# Nanobody substitutions against a Crp/Fnr family regulator

The surface this nanobody covers spans strands, loops and neighbouring helices of a Crp/Fnr family transcriptional regulator from Hymenobacteraceae. All structures and outcomes here come from computation, not experiment.

Target sequence: MDTLQQNILQKQFPQLEQPLLQEILQQSVLRQVEEGDEVLRSGQYIRSTILLLNGLLKVYREDDEGNEFLMYYLEPGNACALSIMCSARTEKSQIMAKAVEPSEVVLIPAQLSETWLGKYKTWQSFVIASYRQRFEELLQTLDSIAFKALDERLLFYLERHVKVRGTTIKLSHQQIADELNSSREVISRLLKKLEQTGALTLHRSYIEVHDLALV

Starting nanobody: EVQLVESGGGVVQPGGSLRLSCAASGFTFSIINMYWYRQAAGIERELIASIKKDGHTQYVDSVKGRFTISRDNSENTMYLQMNSLRAEDTGLYYCTAIREDDDGRIYNLIIYWGQGTLVTVSS

Structure prediction before any mutation:
């Protein structure tokens, strides 16, 4: 990585100490990832720590029919938490990750990133914070599945999308239904109900979100 | 199978020189970045020098100006020329390589370690 990439890395990871940033620059690989590219596949051995420098990744699970269940979006300045594990213990991924827009990822051998836990206090803090954030998001997802009605789950899904991708949702009703493990007909009915409240407007090829707090 | 075999370690007086070699096999050497690490007793391994596939080199401050990393792609060998050696340079020296996993669209890096060669600087 070069001097321009060093500045971008420091901007996205401002909590990391300078000696650590130098090791990342020397021992990492920057990869350009196109929209739709799979960065992590279920059943894959995890041998690299993945840092997101730019773009956006969708972290999800798939059922046997290929239906996708969204877990969370990974934003720049964050790590894919499962990718921090040491390769010597060979962990297989339980999740999928793909780019939903052009993205830049920093790949670090997982064995190196693990040794940094004993060497760099700021890395230790970053890793702990990353796992805590993912654990809290997993609990929110489990609450959505276990305790919330589908209309509440749809609202939560739309709120997460708006937060990270903007107020124009270019997904079909079938795609949303797949992510919520529901039918297109049910999702279409719920979206129309939300439209009637003024929270959003349904267009032929996209959904325009105005204010989800009106629900 | 990837193999990294270090050689050239030994006992040397302060101010002396040694040249370490790392013979590599099991991968296409010319497209791989290579590194030297050092481990002193009671201390974790530290990166001391790197050489990229394009020949670009980097050093930590403690060895800069005294150590020179180089590579010979025709012999699949990396070298570390160590000059003006000091007692604090004593340790086990490791050759490493980082390569991409060949599983297509799977983004993984694998690090390989040699067994190490011992350098002792003492009078």
């Amino acid at each position: 990585m070069d001097t321009l990439q060093q500045n971008i890395l420091q901007k996205q990871f401002p909590q990391l100490e300078q000696p650590l940033l130098q090791e990342i620059l020397q021992q990492s690989v920057l990869r350009q990832v196109e929209e739709g590219d799979e960065v992590l596949r279920s059943g894959q051995y995890i041998r690299s720590t993945i840092l997101l420098l730019n773009g956006l990744l969708k972290v999800y699970r798939e059922d046997d029919e290929g239906n996708e269940f969204l877990m969370y979006y990974l934003e720049p300045g964050n790590a894919c938490a499962l990718s921090i594990m040491c390769s010597a213990r060979t962990e297989k991924s339980q999740i999928m990750a793909k780019a939903v827009e052009p993205s830049e990822v920093v790949l670090i051998p997982a064995q190196l990133s693990e040794t940094w836990l004993g060497k760099y206090k700021t890395w230790q803090s970053f890793v702990i914070a990353s796992y805590r954030q993912r654990f809290e998001e997993l609990l929110q997802t489990l609450d959505s599945i276990a305790f919330k009605a589908l209309d509440e789950r749809l609202l939560f899904y739309l709120e997460r999308h708006v937060k990270v991708r903007g107020t124009t949702i270019k997904l079909s009703h079938q795609q949303i239904a797949d992510e919520l493990n529901s039918s297109r007909e049910v999702i279409s009915r719920l979206l129309k109900k939300l439209e009637q409240t003024g929270a959003l407007t349904l267009h032929r090829s996209y959904i325009e979100v105005h204010d989800l707090a009106l629900v | 199978e990837v193999q990294l075999v270090e050689s050239g370690g030994g006992v040397v007086q302060p101010g002396g020189s040694l040249r370490l070699s790392c013979a590599a096999s099991g991968f296409t050497f010319s497209i791989i970045n290579m590194y030297w690490y050092r481990q002193a007793a009671g201390i974790e391994r530290e990166l001391i020098a790197s050489i990229k596939k394009d020949g670009h080199t980097q050093y930590v401050d403690s060895v800069k100006g005294r150590f020179t990393i180089s590579r010979d792609n025709s012999e699949n060998t990396m070298y570390l020329q160590m000059n003006s050696l000091r007692a604090e340079d004593t340790g086990l020296y490791y050759c490493t390589a980082i390569r991409e996993d060949d599983d297509g669209r799977i983004y993984n890096l694998i690090i390989y370690w040699g067994q190490g060669t011992l350098v002792t600087v003492s009078s």

Residues are numbered sequentially along each chain, not by an antibody scheme. Each round is compared with the working design, the best variant so far. At first this is the starting nanobody, which cannot be placed reliably on the target.

## Round 1: L109→I

Adding L109→I to the binder should leave binding about the same. This CDR3 substitution keeps the side chain's size and hydrophobicity but moves its branch point. Neither version has a dependable pose, so there are no contacts to compare, and leucine stays.

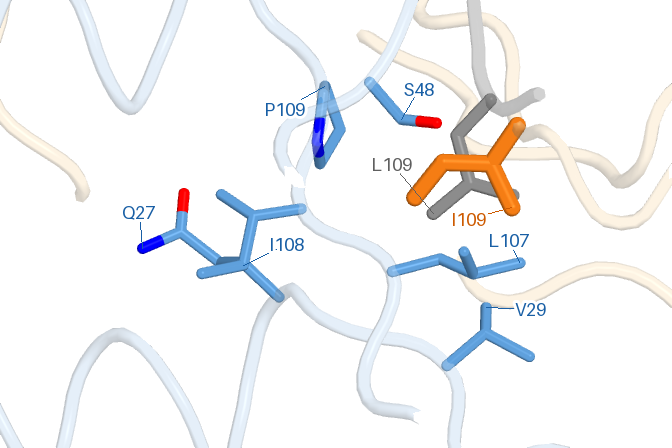
L109→I, with the old side chain in gray, the new one in orange, and target residues including V29, L107 and P109 in blue. In every panel, a dashed line is a polar contact in that particular model; a bond that most other predictions lack is treated as absent in the text.

## Round 2: Y107→P

With Y107→P installed, the nanobody is predicted to be a better binder. It now takes a well-defined pose, with the new CDR3 proline resting against target R31 and L107. Proline restricts the backbone, which may hold the loop in a shape that suits these target strands. Y107→P enters the working design.

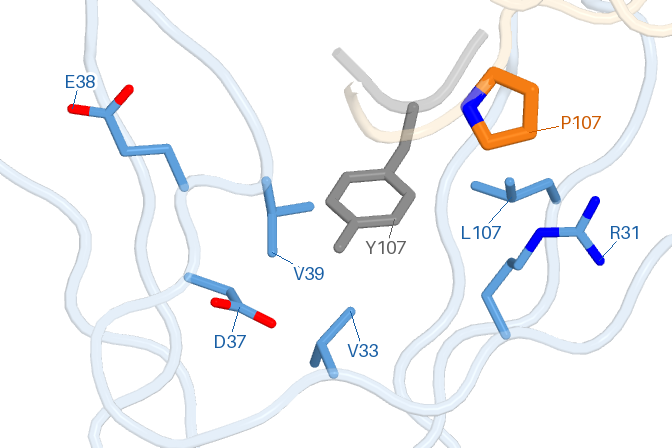
Y107→P beside target R31, V39 and L107.

## Round 3: L109→N

The L109→N variant is expected to bind the target far more loosely. Binder L109 nestles among target V29, L107, I108 and P109, while its backbone hydrogen-bonds to target S48. With asparagine, no reliable pose remains. The two side chains are similar in size, so the likely problem is burying a polar amide in a hydrophobic patch. Leucine is kept.

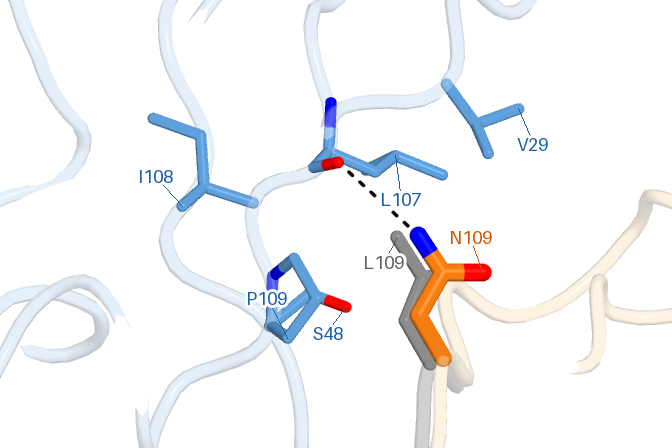
L109→N among target V29, S48, L107, I108 and P109.

## Round 4: Y35→L and L109→E

In this binder, Y35→L with L109→E sharply reduces predicted binding. Binder Y35, in CDR1, lies against target Q26 and Q27 and hydrogen-bonds to the Q26 backbone, which a leucine side chain cannot do. The glutamate would bring a charge into the hydrophobic patch around binder L109. The variant cannot be placed with confidence, and either change could be responsible. Neither is kept.

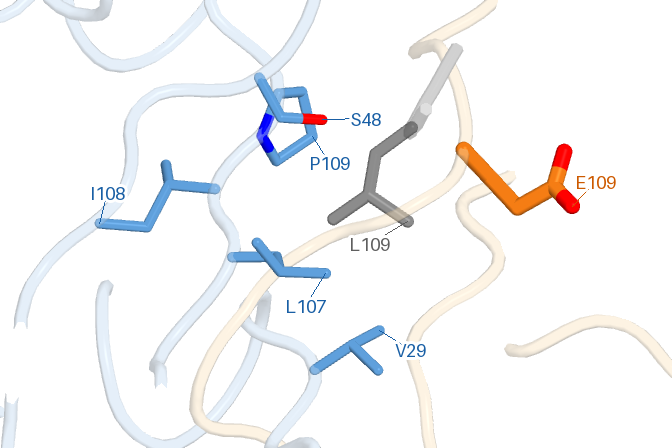
L109→E laid onto the earlier design's pose, near target V29, L107 and P109.

## Round 5: I106→R

Adding I106→R should make binding much weaker. Binder I106, in CDR3, touches target V33, V39 and L107, whereas the arginine variant has no settled pose. A long, charged side chain probably suits these nonpolar partners poorly, and nearby target R31 and R41 may repel it. Isoleucine stays.

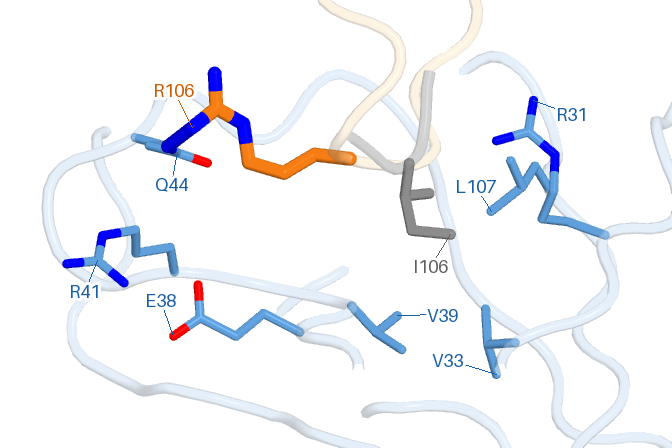
I106→R near target R31, V33, V39, R41 and L107.

## Round 6: I98→T

With I98→T installed, the nanobody is expected to prove a far poorer binder. Binder I98, early in CDR3, leans on target Q27 and P109, and with threonine the pose becomes uncertain. Threonine branches the same way but is smaller and more polar, suggesting that hydrophobic bulk matters here. The substitution is dropped.

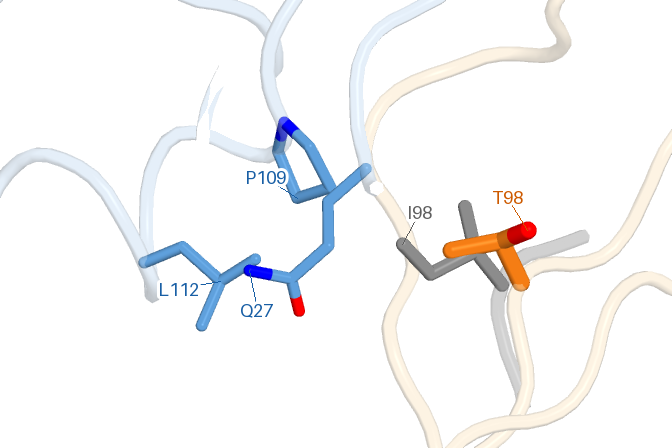
I98→T laid onto the earlier design's pose, with target Q27, P109 and L112.

## Round 7: I106→K and L109→F

The variant carrying I106→K and L109→F is predicted to bind much more loosely. Both original residues make hydrophobic contacts, and no trustworthy pose survives their replacement. Lysine repeats the positive charge tried in round 5, while phenylalanine may be too bulky for the space beside target V29 and P109. Their effects cannot be separated, and both are set aside.

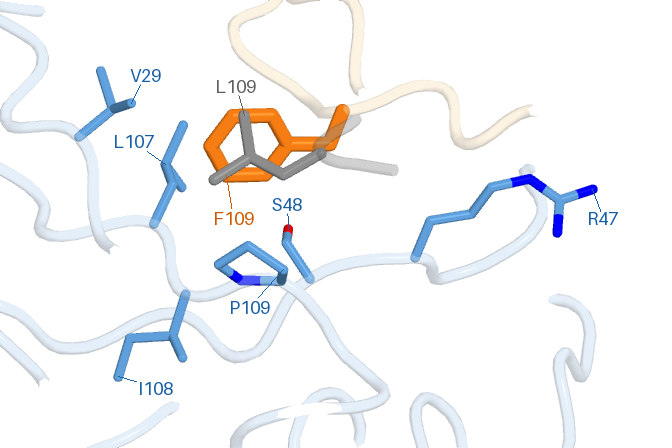
L109→F beside target V29, S48, L107 and P109.

## Round 8: I111→E

In this binder, I111→E greatly reduces modelled binding. Binder I111, late in CDR3, sits against target P109, Q111 and L112, where a strand gives way to a helix. The glutamate variant has no clear placement, plausibly because its carboxylate would shed water there without gaining a charged partner. Isoleucine is retained.

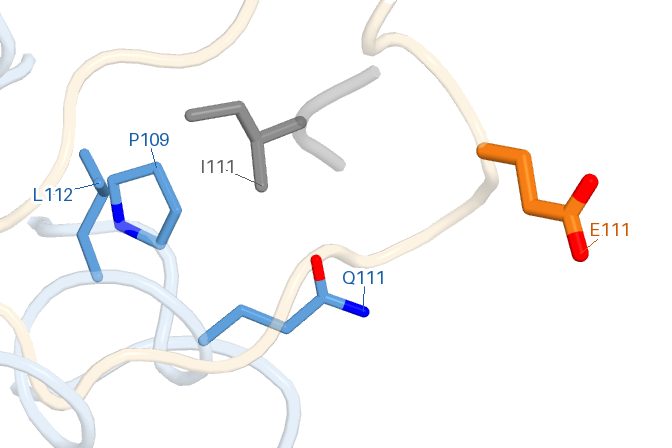
I111→E laid onto the earlier design's pose, with target P109, Q111 and L112.

## Round 9: K52→S and G104→D

Adding K52→S and G104→D should make binding much tighter. In CDR2, K52 hydrogen-bonds to the backbone of target Q26, while serine makes no lasting contact. In CDR3, G104 has no regular partner, but aspartate forms a salt bridge with target R41.

Other contacts shift too. Binder D102 gains a salt bridge with target R31, binder I106 trades target V33 and L107 for E38 and R41, and binder S50 loses its hydrogen bond to target Q26. Pairing acidic residues with the target's arginines is a plausible source of the gain, though neither substitution is tested alone. Both join the working design.

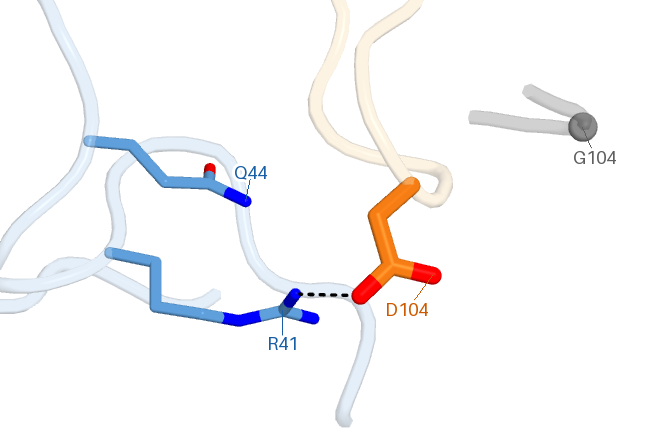
G104→D with target R41 and Q44, the old binder laid onto the new pose.

## Round 10: P107→M

With P107→M installed, the nanobody is predicted to be a far inferior binder. Binder P107 contacts target R31, V39 and L107, and methionine exchanges R31 for V33. Binder D102 loses its salt bridge to target R31, and binder I106 leaves target E38 and V39. Binder N108 gains hydrogen bonds to the target backbone at Y45, R47 and S48, but these apparently do not compensate. The loop seems to rearrange without proline, which is kept.

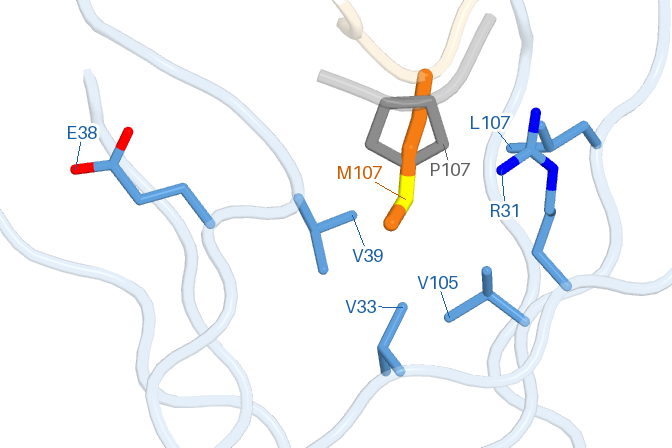
P107→M among target R31, V33, V39 and L107.

## Round 11: I98→T and L109→Y

The variant with I98→T and L109→Y is expected to hold the target far more loosely. In the working design, binder I98 meets target Q27 and P109, and binder L109 meets target S28, V29, L107 and P109. The variant yields no dependable pose. Tyrosine may crowd the leucine's site, but I98→T alone carries a large penalty in round 6, so tyrosine's share is unknown. Neither is carried forward.

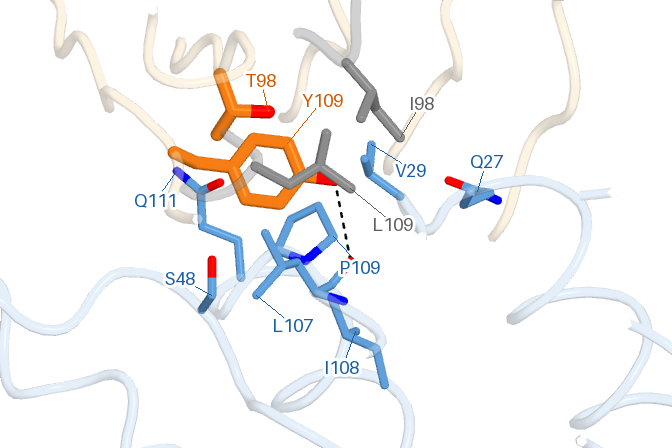
L109→Y and I98→T near target Q27, V29, L107 and P109.

## Round 12: I98→L

In this binder, I98→L reduces computed binding. Leucine touches target Q27 and P109 just as isoleucine does, although binder P107 loses contact with target R31. The local contacts do not explain the result, but different branching may nudge the rest of CDR3. The working design keeps I98.

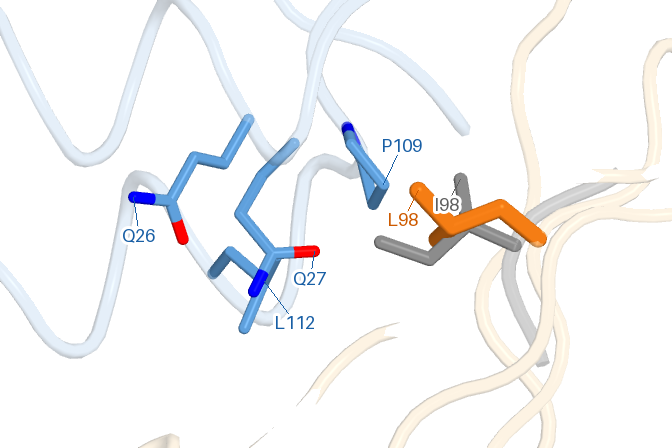
I98→L with target Q26, Q27, P109 and L112.

## Round 13: P107→V

Adding P107→V should weaken binding greatly. Valine keeps proline's contact with target L107 but not those with R31 and V39. The salt bridge from binder D104 to target R41 disappears, binder I106 leaves target E38, and binder L109 swaps target S28 for I108. Valine is close to proline in size, which again points to backbone constraint as the useful property. Proline stays.

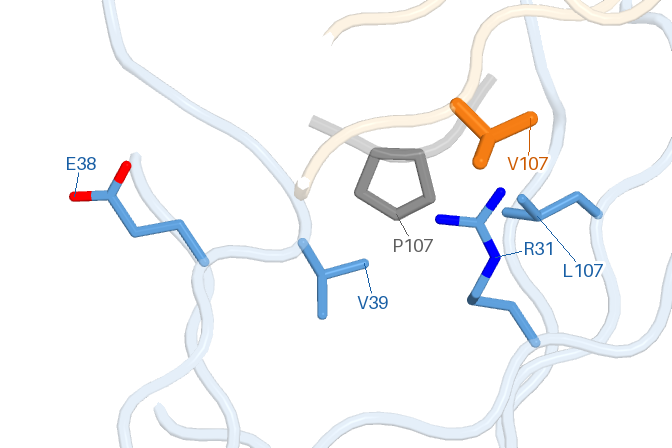
P107→V beside target R31, E38, V39 and L107.

## Round 14: Y35→S

With Y35→S installed, the nanobody is expected to prove a superior binder. Tyrosine's packing against target Q26 and Q27, and its bond to the Q26 backbone, give way to a hydrogen bond from serine to target Q27. Binder framework residue Y37 now hydrogen-bonds to target E23 and lies against E23 and Q27, while binder W113 loses a hydrogen bond to target Q111. The smaller side chain may let the target helix settle against the framework. Y35→S is carried forward.

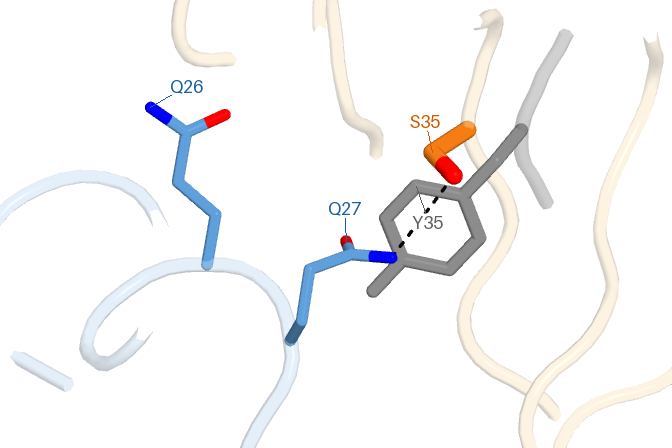
Y35→S next to target Q26 and Q27.

## Round 15: Q58→N and P107→Y

The variant with Q58→N and P107→Y is predicted to bind more loosely. At binder position 58, in CDR2, both amides touch target Q26. Tyrosine keeps proline's partners and adds target V33 and E38, yet binder D104 loses its salt bridge to target R41, and binder N108 its hydrogen bond to target S48. Wider contact at one position may come at the expense of its neighbours. That fits round 2, although Q58→N could also contribute. Neither is kept.

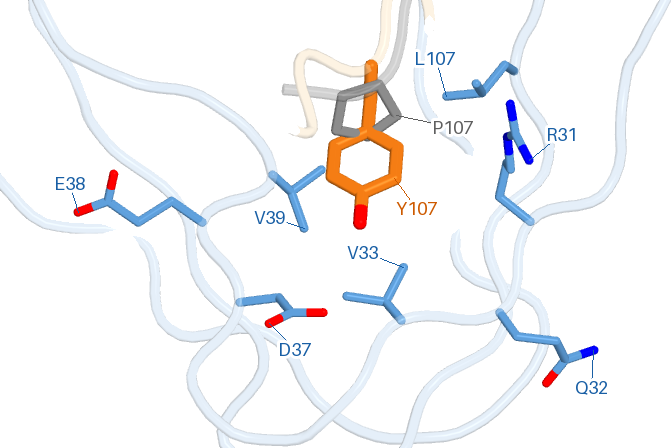
P107→Y among target R31, V33, E38, V39 and L107.

## The design with Y35→S, K52→S, G104→D and Y107→P

The working design from round 14 ranks best in the series. It has a confidently modelled interface and is predicted to bind far better than the starting nanobody.

Final sequence: EVQLVESGGGVVQPGGSLRLSCAASGFTFSIINMSWYRQAAGIERELIASISKDGHTQYVDSVKGRFTISRDNSENTMYLQMNSLRAEDTGLYYCTAIREDDDDRIPNLIIYWGQGTLVTVSS

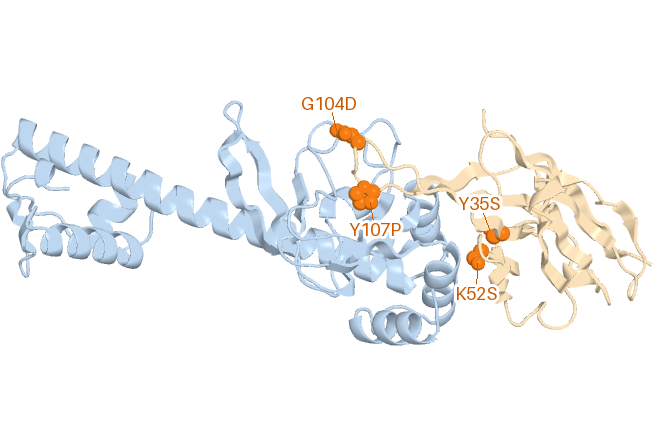
The whole final complex, with the target in pale blue, the binder in pale orange and the side chains that differ from the start as orange spheres.

## What this target wants from a binder

The predictions favor a CDR3 that lays aliphatic side chains across the target's strands and their surroundings. Binder I98, L109 and I111 gather around target P109, while binder I106 covers target V39. A polar or charged replacement at any of these positions greatly weakens predicted binding. Shape appears to matter too, since even leucine ranks below isoleucine at binder position 98. Aromatic residues at binder position 109 find no support, though they are tried only alongside other substitutions.

At binder position 107, proline is favored over tyrosine, methionine and valine, probably because it organizes the loop. Nearby, the predictions favor acidic side chains, with binder E100 and D102 pairing with target R31 and binder D104 with target R41. Positive charge at binder position 106 is best avoided.

Against the target helix bearing E23, Q26 and Q27, the predictions favor a small hydrogen-bonding serine over tyrosine at binder position 35, with the binder's framework residues Y37 and L47 supplying much of the packing.